Substitutions at the interface of a nanobody designed against CsgH

The target is CsgH, a chaperone of curli-like amyloid fiber formation, from Desulfocurvibacter africanus. The modelled site covers two stretches of strand and the loop residues beside them, and offers an arginine, a lysine and two leucines.

Target sequence, which may be one domain of the protein: MQGKLVSTTRDGLLHVQAVCVSKLQGRVSYELQVCKRGAGGVASSRQAGAKLALVGETPLADLRLSVGSKDVLSVVLRLRMDGHVASAELIHP

Starting nanobody (VHH): QVQLVESGGGLVQAGGSLRLSCAASGSTISGYDMGWYRQAPGKQRELVAAITDNGNTEYADSVKGRFTLSRDNAKNTVYLQMNSLKPEDTAVYYCNVFSADEYWGQGTQVTVSS

Predicted structure:
Amino acid sequence: MQGKLVSTTRDGLLHVQAVCVSKLQGRVSYELQVCKRGAGGVASSRQAGAKLALVGETPLADLRLSVGSKDVLSVVLRLRMDGHVASAELIHP
Amino acid sequence: QVQLVESGGGLVQAGGSLRLSCAASGSTISGYDMGWYRQAPGKQRELVAAITDNGNTEYADSVKGRFTLSRDNAKNTVYLQMNSLKPEDTAVYYCNVFSADEYWGQGTQVTVSS
């Protein structure tokens, strides 16, 4: 089981998709932690949930985050399925 | 806070059928994946069937072709139709909402006699 974070930037928004990649089907729980640092200070948020994971890729969440030219943003994905854990991280830019 | 109530269990002869219901209250099940688990004495709880928020289903190999899971979001309820029951299907059956917090009902006993 692996976590995957995919991002694209459009019109000042960072679109981040969190994905579970699994060889087994089952319940996956996830946590997303977002931290943004910029001229206005530091902001953070946390989102959690669970989905039925299928063999292959399963979308977990889709985030739309505002980002300025001087902002540094990190997204950490943590997954759990049947006692196995995985993580992925994305840093923007 | 969601509350789940399972019903429809009972004693049935091998080859028979039962229909389990899981009624949810306190919150809508719309937008959530749902699952049925079972636990036999001395064994770990196992996922038997799951249904996505848009109606796609998956089944454990041991029940494929015999069990059918469906959802009725308007009635806030999921159903497990169990056909061709075998003694190995004997267990307490639990309904579950897939969310950050786990929500479990009390379960319903299914007993299949030979």

All structures and outcomes here come from computed models of the complex, not from measurement. Numbering runs sequentially along each chain and follows no antibody scheme.

The site comprises target Gln25 to Arg27, Ala48 to Leu52, and Leu54. Each design is made from the best one so far, called the parent, and compared with it.

The first design changes binder alanine 50 to isoleucine in CDR2, where the alanine rests against target Leu52. The substitution is predicted to be very damaging. No reliable bound arrangement emerges, and a likely reason is that the larger, branched side chain has too little room beside the leucine.

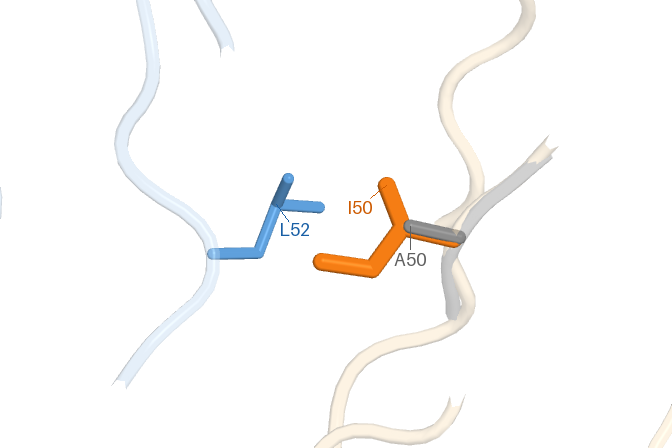
Alanine 50 to isoleucine, overlaid on the parent's pose near target Leu52, with the old side chain gray, the new one orange and the target blue. These views use one predicted model apiece and draw its polar contacts as dashes; only those that persist from model to model count as bonds in the text.

In CDR1, aspartate 33 is changed to leucine. The aspartate lies against target Lys51 and Leu52, forming a salt bridge with the lysine and a hydrogen bond to the leucine's backbone. Predicted affinity is far lower, and the nanobody cannot be placed with confidence. Leucine has a similar shape but can make neither polar interaction, which probably explains the loss.

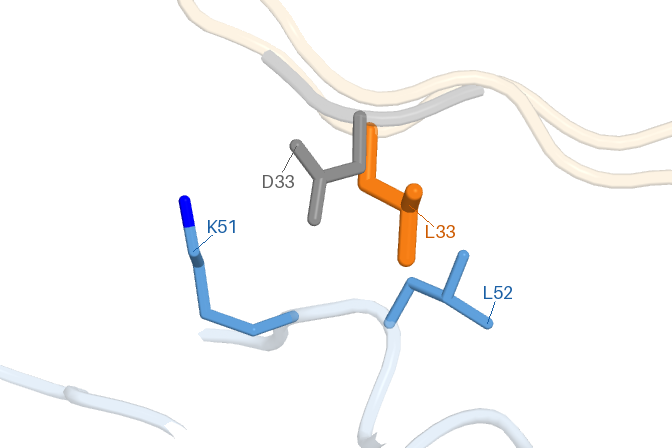
Aspartate 33 to leucine, overlaid on the parent's pose with target Lys51 and Leu52.

Serine 99 to glycine alters a CDR3 residue whose backbone hydrogen-bonds to target Arg27. This design has much lower predicted affinity and no dependable pose. Glycine retains the atoms needed for that bond, so the cost may come from added flexibility in the loop that presents them.

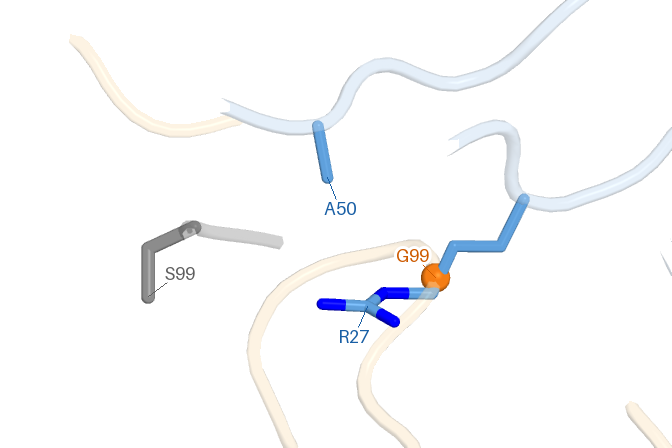
Serine 99 to glycine, set on the parent's pose beside target Arg27 and Ala50.

The next design combines aspartate 33 to valine, phenylalanine 98 to threonine and serine 99 to methionine. In the parent, Asp33 pairs with target Lys51, Ser99 bonds to target Arg27, and Phe98 lies across target Arg27, Ala50, Lys51 and Leu52. Together the substitutions are predicted to be severely damaging, and the complex is left undefined. Losing both a charge pair and a broad aromatic contact could account for this, though their shares cannot be separated.

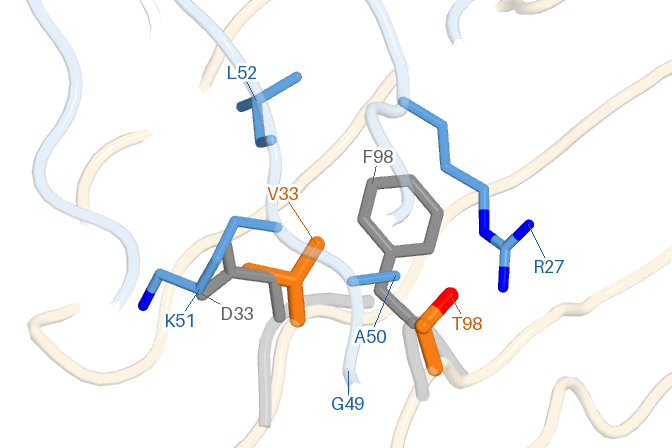
Phenylalanine 98 to threonine and aspartate 33 to valine on the parent's pose, with target Arg27 and Gly49 to Leu52.

Binder aspartate 33, serine 99 and glutamate 102 are each changed to glycine. The two acids form salt bridges with target Lys51 and Arg27 respectively, and the serine's backbone also bonds to that arginine. Predicted affinity falls steeply, with no trustworthy placement. Both bridges are removed and the loops are probably loosened, although glycine at 99 is already very costly alone.

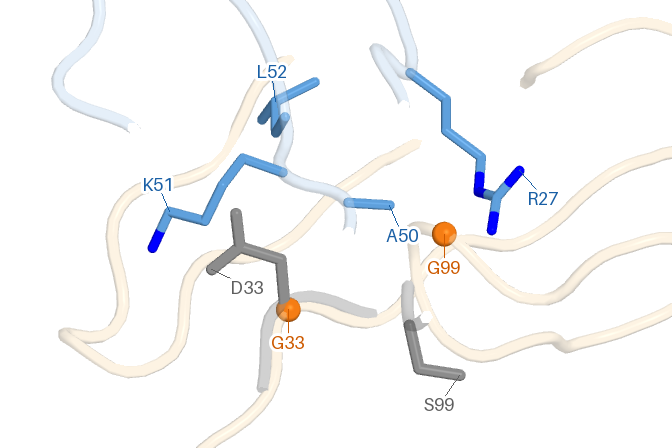
Serine 99 and aspartate 33 to glycine on the parent's pose, with target Arg27, Ala50, Lys51 and Leu52.

Another design joins aspartate 33 to arginine, asparagine 96 to histidine and serine 99 to threonine. Binder Asp33 bridges to target Lys51, while Asn96 only grazes target Arg27 and Ser99 bonds to it. The set is predicted to be highly damaging. There is no reliable pose to inspect, but an arginine facing the target's lysine would be expected to turn attraction into repulsion. The other two substitutions may also contribute.

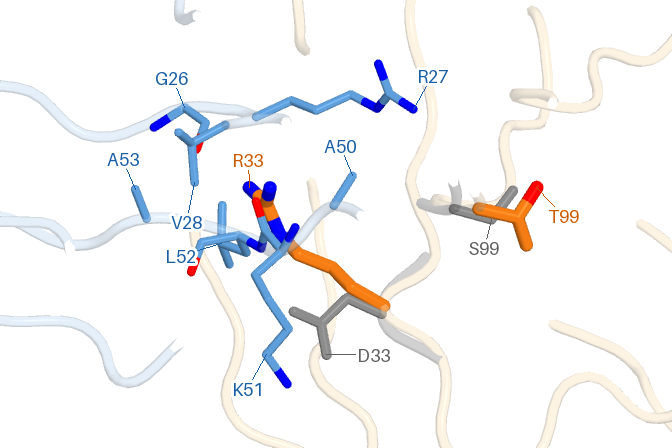
Aspartate 33 to arginine and serine 99 to threonine on the parent's pose, with target residues including Arg27, Lys51 and Leu52.

Threonine 52 to phenylalanine and tyrosine 59 to glutamine in CDR2 come with glutamate 102 to tyrosine in CDR3. The threonine and tyrosine lightly brush target Leu52 and Gln25 respectively, and the glutamate lies along target Arg27 in a salt bridge. Predicted affinity is much lower, and the binding mode is uncertain. The lost charge at 102 and the extra bulk at 52 are both plausible causes.

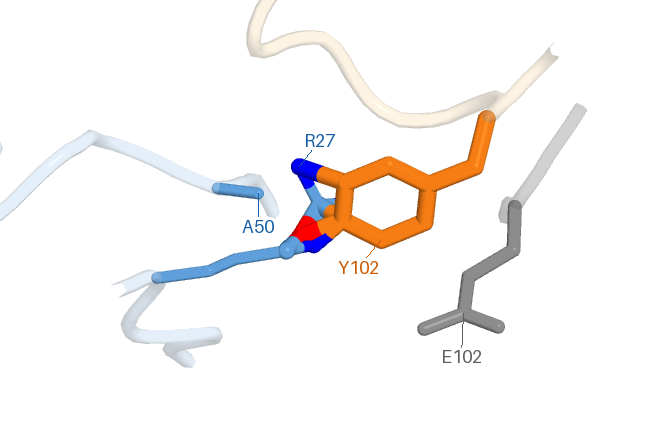
Glutamate 102 to tyrosine, with target Arg27 and Ala50.

The next combination is asparagine 56 to arginine, serine 99 to alanine and glutamate 102 to aspartate. Binder Asn56 has no lasting contact with CsgH, while the other two engage target Arg27. This design is predicted to be advantageous and becomes the parent, carrying all three substitutions forward. Arg56 just reaches target Leu54. Ala99 keeps the backbone hydrogen bond, so that contact does not need the serine hydroxyl. Asp102 keeps the salt bridge, although it no longer lies along the arginine. The polar links therefore survive, but the contacts do not reveal which substitution brings the gain.

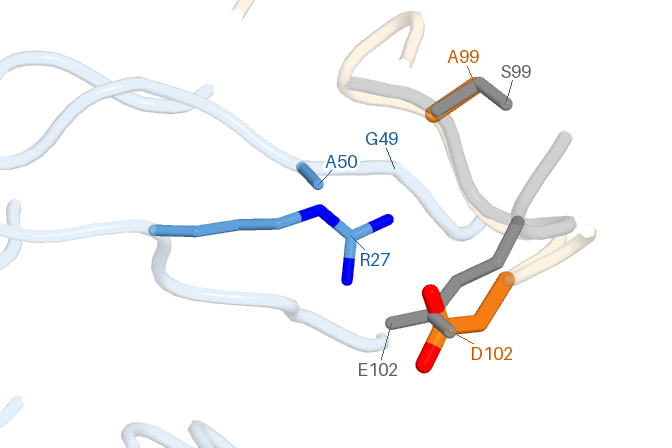
Serine 99 to alanine and glutamate 102 to aspartate, with target Arg27, Gly49 and Ala50.

On this parent, aspartate 33 to asparagine replaces the residue that links target Lys51 and the Leu52 backbone. The prediction is a large drop in affinity, without a credible bound pose. Asparagine is nearly the same size and can still form hydrogen bonds, which points to the negative charge as the property that matters.

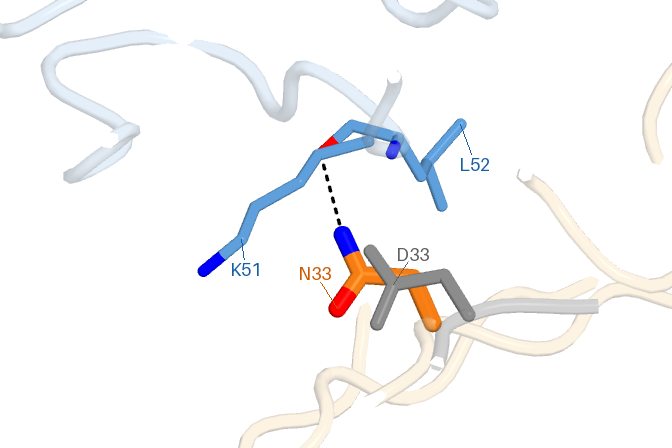
Aspartate 33 to asparagine, with target Lys51 and Leu52.

Aspartate 33 to glutamate is then tried with aspartate 53 to asparagine and phenylalanine 98 to tyrosine. All three binder residues meet target Lys51: Asp33 through its salt bridge, Asp53 only faintly, and Phe98 as part of its wider footprint. The design is predicted to be strongly damaging, and no firm pose results. A longer acid or an added ring hydroxyl might disturb a close fit, and a nearby negative charge is lost too. Conservative substitutions can be costly in combination, though none is isolated here.

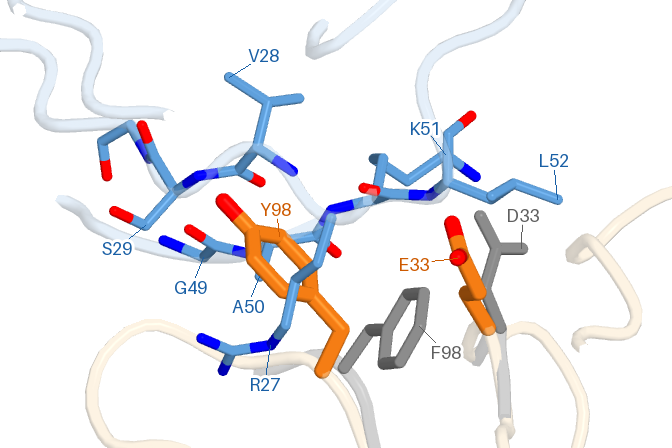
Phenylalanine 98 to tyrosine and aspartate 33 to glutamate on the parent's pose, with target Arg27 to Tyr30 and Gly49 to Leu52.

Glutamate 58 to methionine changes a CDR2 residue that sits against target Gln25, Leu52 and Leu54. Predicted affinity is far higher, and this design becomes the parent. Met58 contacts target Gln25 and Leu52 but not Leu54, and binder Thr52 now settles against target Leu52 as well. The glutamate holds a charge beside two leucines with no salt bridge to the target, so a flexible nonpolar side chain probably suits this patch better.

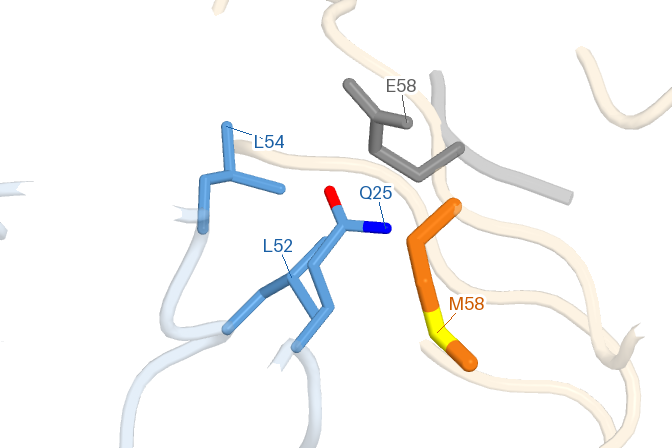
Glutamate 58 to methionine, with target Gln25, Leu52 and Leu54.

Threonine 28 to serine affects a CDR1 position with no persistent target contact. It is predicted to be tolerated, with affinity about the same, and is not carried forward. The serine also stays clear of CsgH, so the missing methyl group seems to matter little.

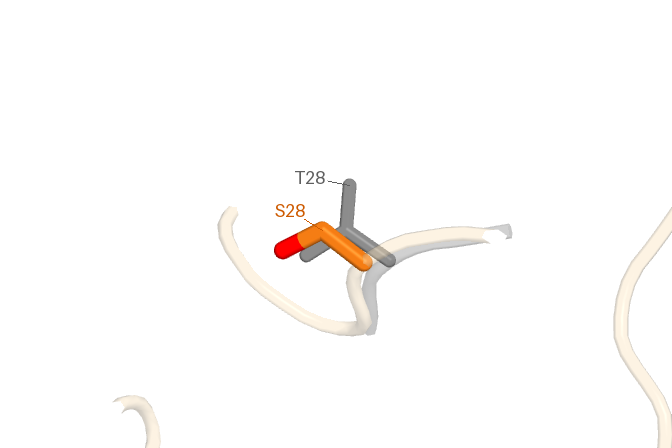
Threonine 28 to serine, with no target residue near enough to draw.

In CDR2, asparagine 54 to threonine replaces a residue that does not regularly touch the target. Predicted affinity is essentially unchanged, and the parent stays. Threonine gains no contact, which is consistent with a position outside the interface.

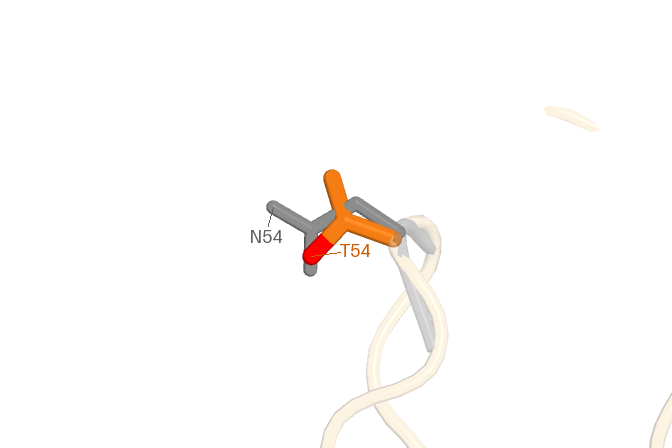
Asparagine 54 to threonine, with no target residue in drawing range.

Aspartate 33 to arginine is now made alone, at the binder position that holds target Lys51 and Leu52. It is predicted to be very damaging, and the nanobody finds no convincing placement. Charge repulsion and bulk may add to the cost, but the loss of the acid is what this design shares with the leucine and asparagine variants.

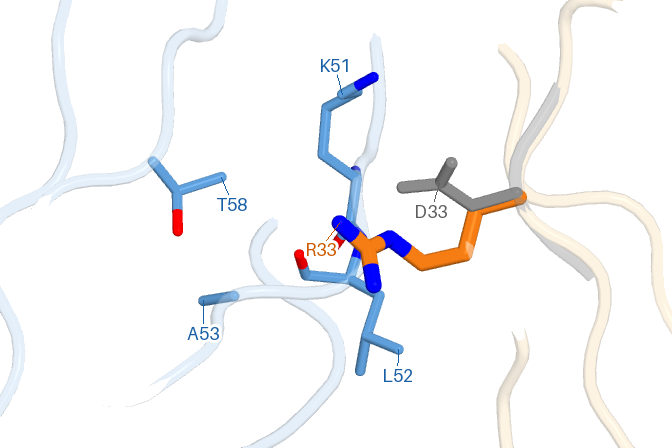
Aspartate 33 to arginine on the parent's pose, with target Lys51, Leu52, Ala53 and Thr58.

Threonine 52 to tryptophan, methionine 58 to serine and aspartate 102 to leucine are made together. Binder Thr52 and Met58 both touch target Leu52, the methionine also meets target Gln25, and Asp102 pairs with target Arg27. Predicted affinity is sharply lower and the pose is unresolved. Crowding by tryptophan, reduced nonpolar contact and the missing salt bridge could each play a part.

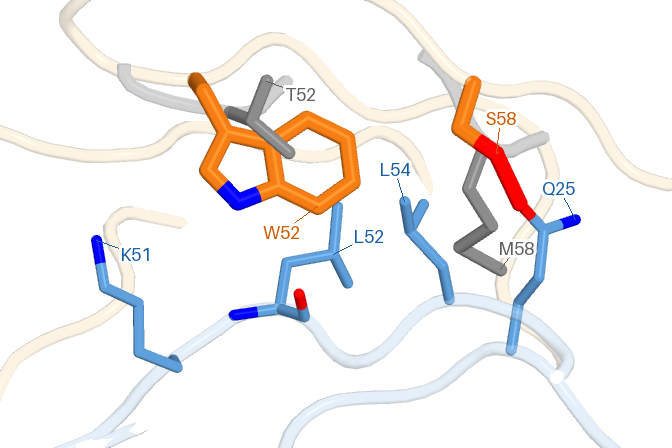
Threonine 52 to tryptophan and methionine 58 to serine, with target Gln25, Lys51, Leu52 and Leu54.

Another design carries threonine 28 to serine, serine 30 to lysine and aspartate 101 to arginine, all at binder positions without stable target contacts. The set is predicted to be tolerated, neither better nor worse, so the parent is kept. None of the new residues engages CsgH, which may be why added positive charge is accepted despite the basic site.

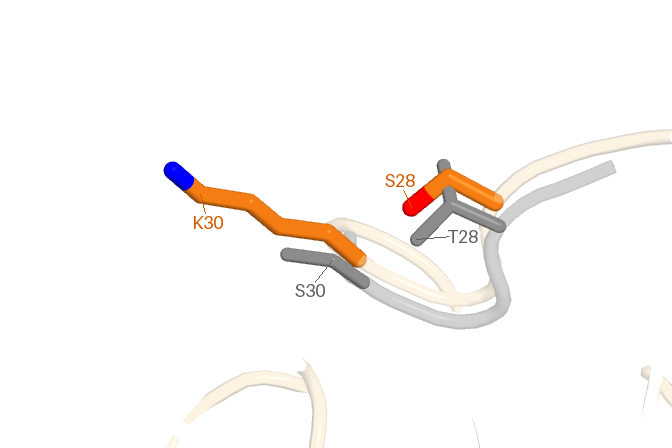
Threonine 28 to serine and serine 30 to lysine, with no target residue close enough to show.

Valine 97 to asparagine changes a CDR3 residue that makes no sustained contact with the target. Predicted affinity is far lower. Asn97 makes no such contact either, but its neighbors shift: binder Ala99 and Asp102 lose their bonds to target Arg27, Ala100 leaves target Ala48, and Phe98 gains a backbone hydrogen bond to the arginine. The valine probably supports the loop from within the nanobody, a role that a polar side chain fills poorly.

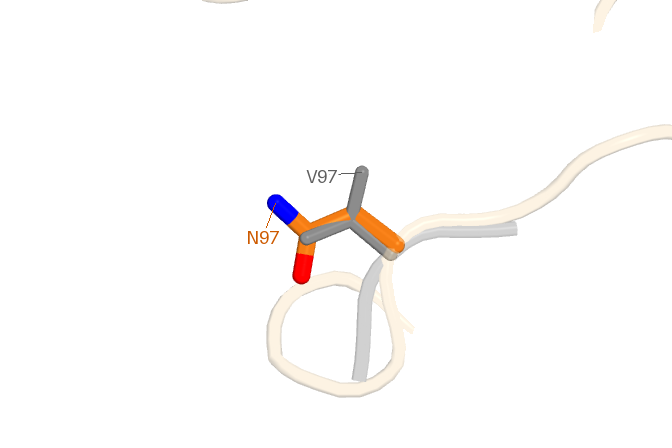
Valine 97 to asparagine, with no target residue near enough to appear.

Alanine 50 to valine alters the small CDR2 residue lying against target Leu52. The substitution is predicted to be heavily damaging and is not kept. Val50 still touches the leucine, but binder Asp33 loses its packing there and Arg56 loses its packing against target Leu54. A new salt bridge from binder Asp53 to target Lys51 and a hydrogen bond from Asn96 to target Arg27 do not compensate. As with isoleucine, extra branched bulk seems to upset the fit around the leucine.

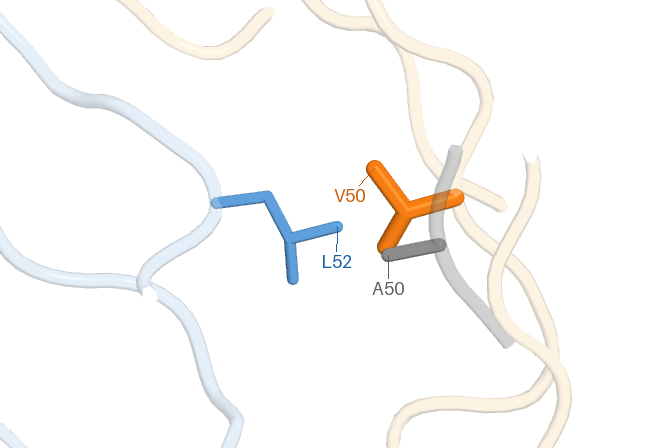
Alanine 50 to valine, with target Leu52.

The best design overall carries asparagine 56 to arginine, glutamate 58 to methionine, serine 99 to alanine and glutamate 102 to aspartate. Its predicted affinity is far higher than that of the starting nanobody, and its interface is modelled with moderate confidence.

Final sequence: QVQLVESGGGLVQAGGSLRLSCAASGSTISGYDMGWYRQAPGKQRELVAAITDNGRTMYADSVKGRFTLSRDNAKNTVYLQMNSLKPEDTAVYYCNVFAADDYWGQGTQVTVSS

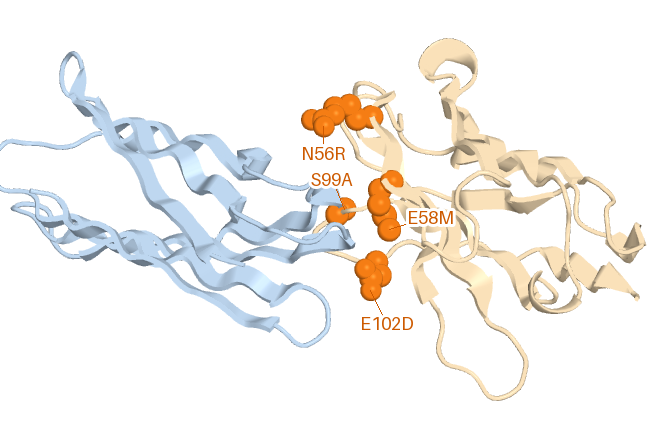
The whole final complex, with the target pale blue, the binder pale orange and the side chains that differ from the start as orange spheres.

The predictions favor a binder that meets the site's two positive charges with acids and fits closely around target Leu52. The clearest preference is aspartate at binder position 33, facing target Lys51, where leucine, asparagine and arginine are each very damaging alone. Target Arg27 pairs with either acid at 102, although that charge is only removed alongside other substitutions. It also takes a backbone bond from position 99, where alanine or serine serves and glycine is disfavored.

Around target Leu52, the models favor a small alanine at binder position 50 and nonpolar methionine over glutamate at 58. Binder Phe98 and Thr52 are worth keeping, on the weaker evidence of their contacts and of combined substitutions, while Arg56 and Ala100 cover target Leu54 and Ala48. Binder positions 28, 30, 54 and 101 accept the substitutions tried. The predictions argue against removing the paired acids, adding branched bulk at 50, or making Val97 polar, since that residue appears to hold CDR3 in place without itself contacting the target.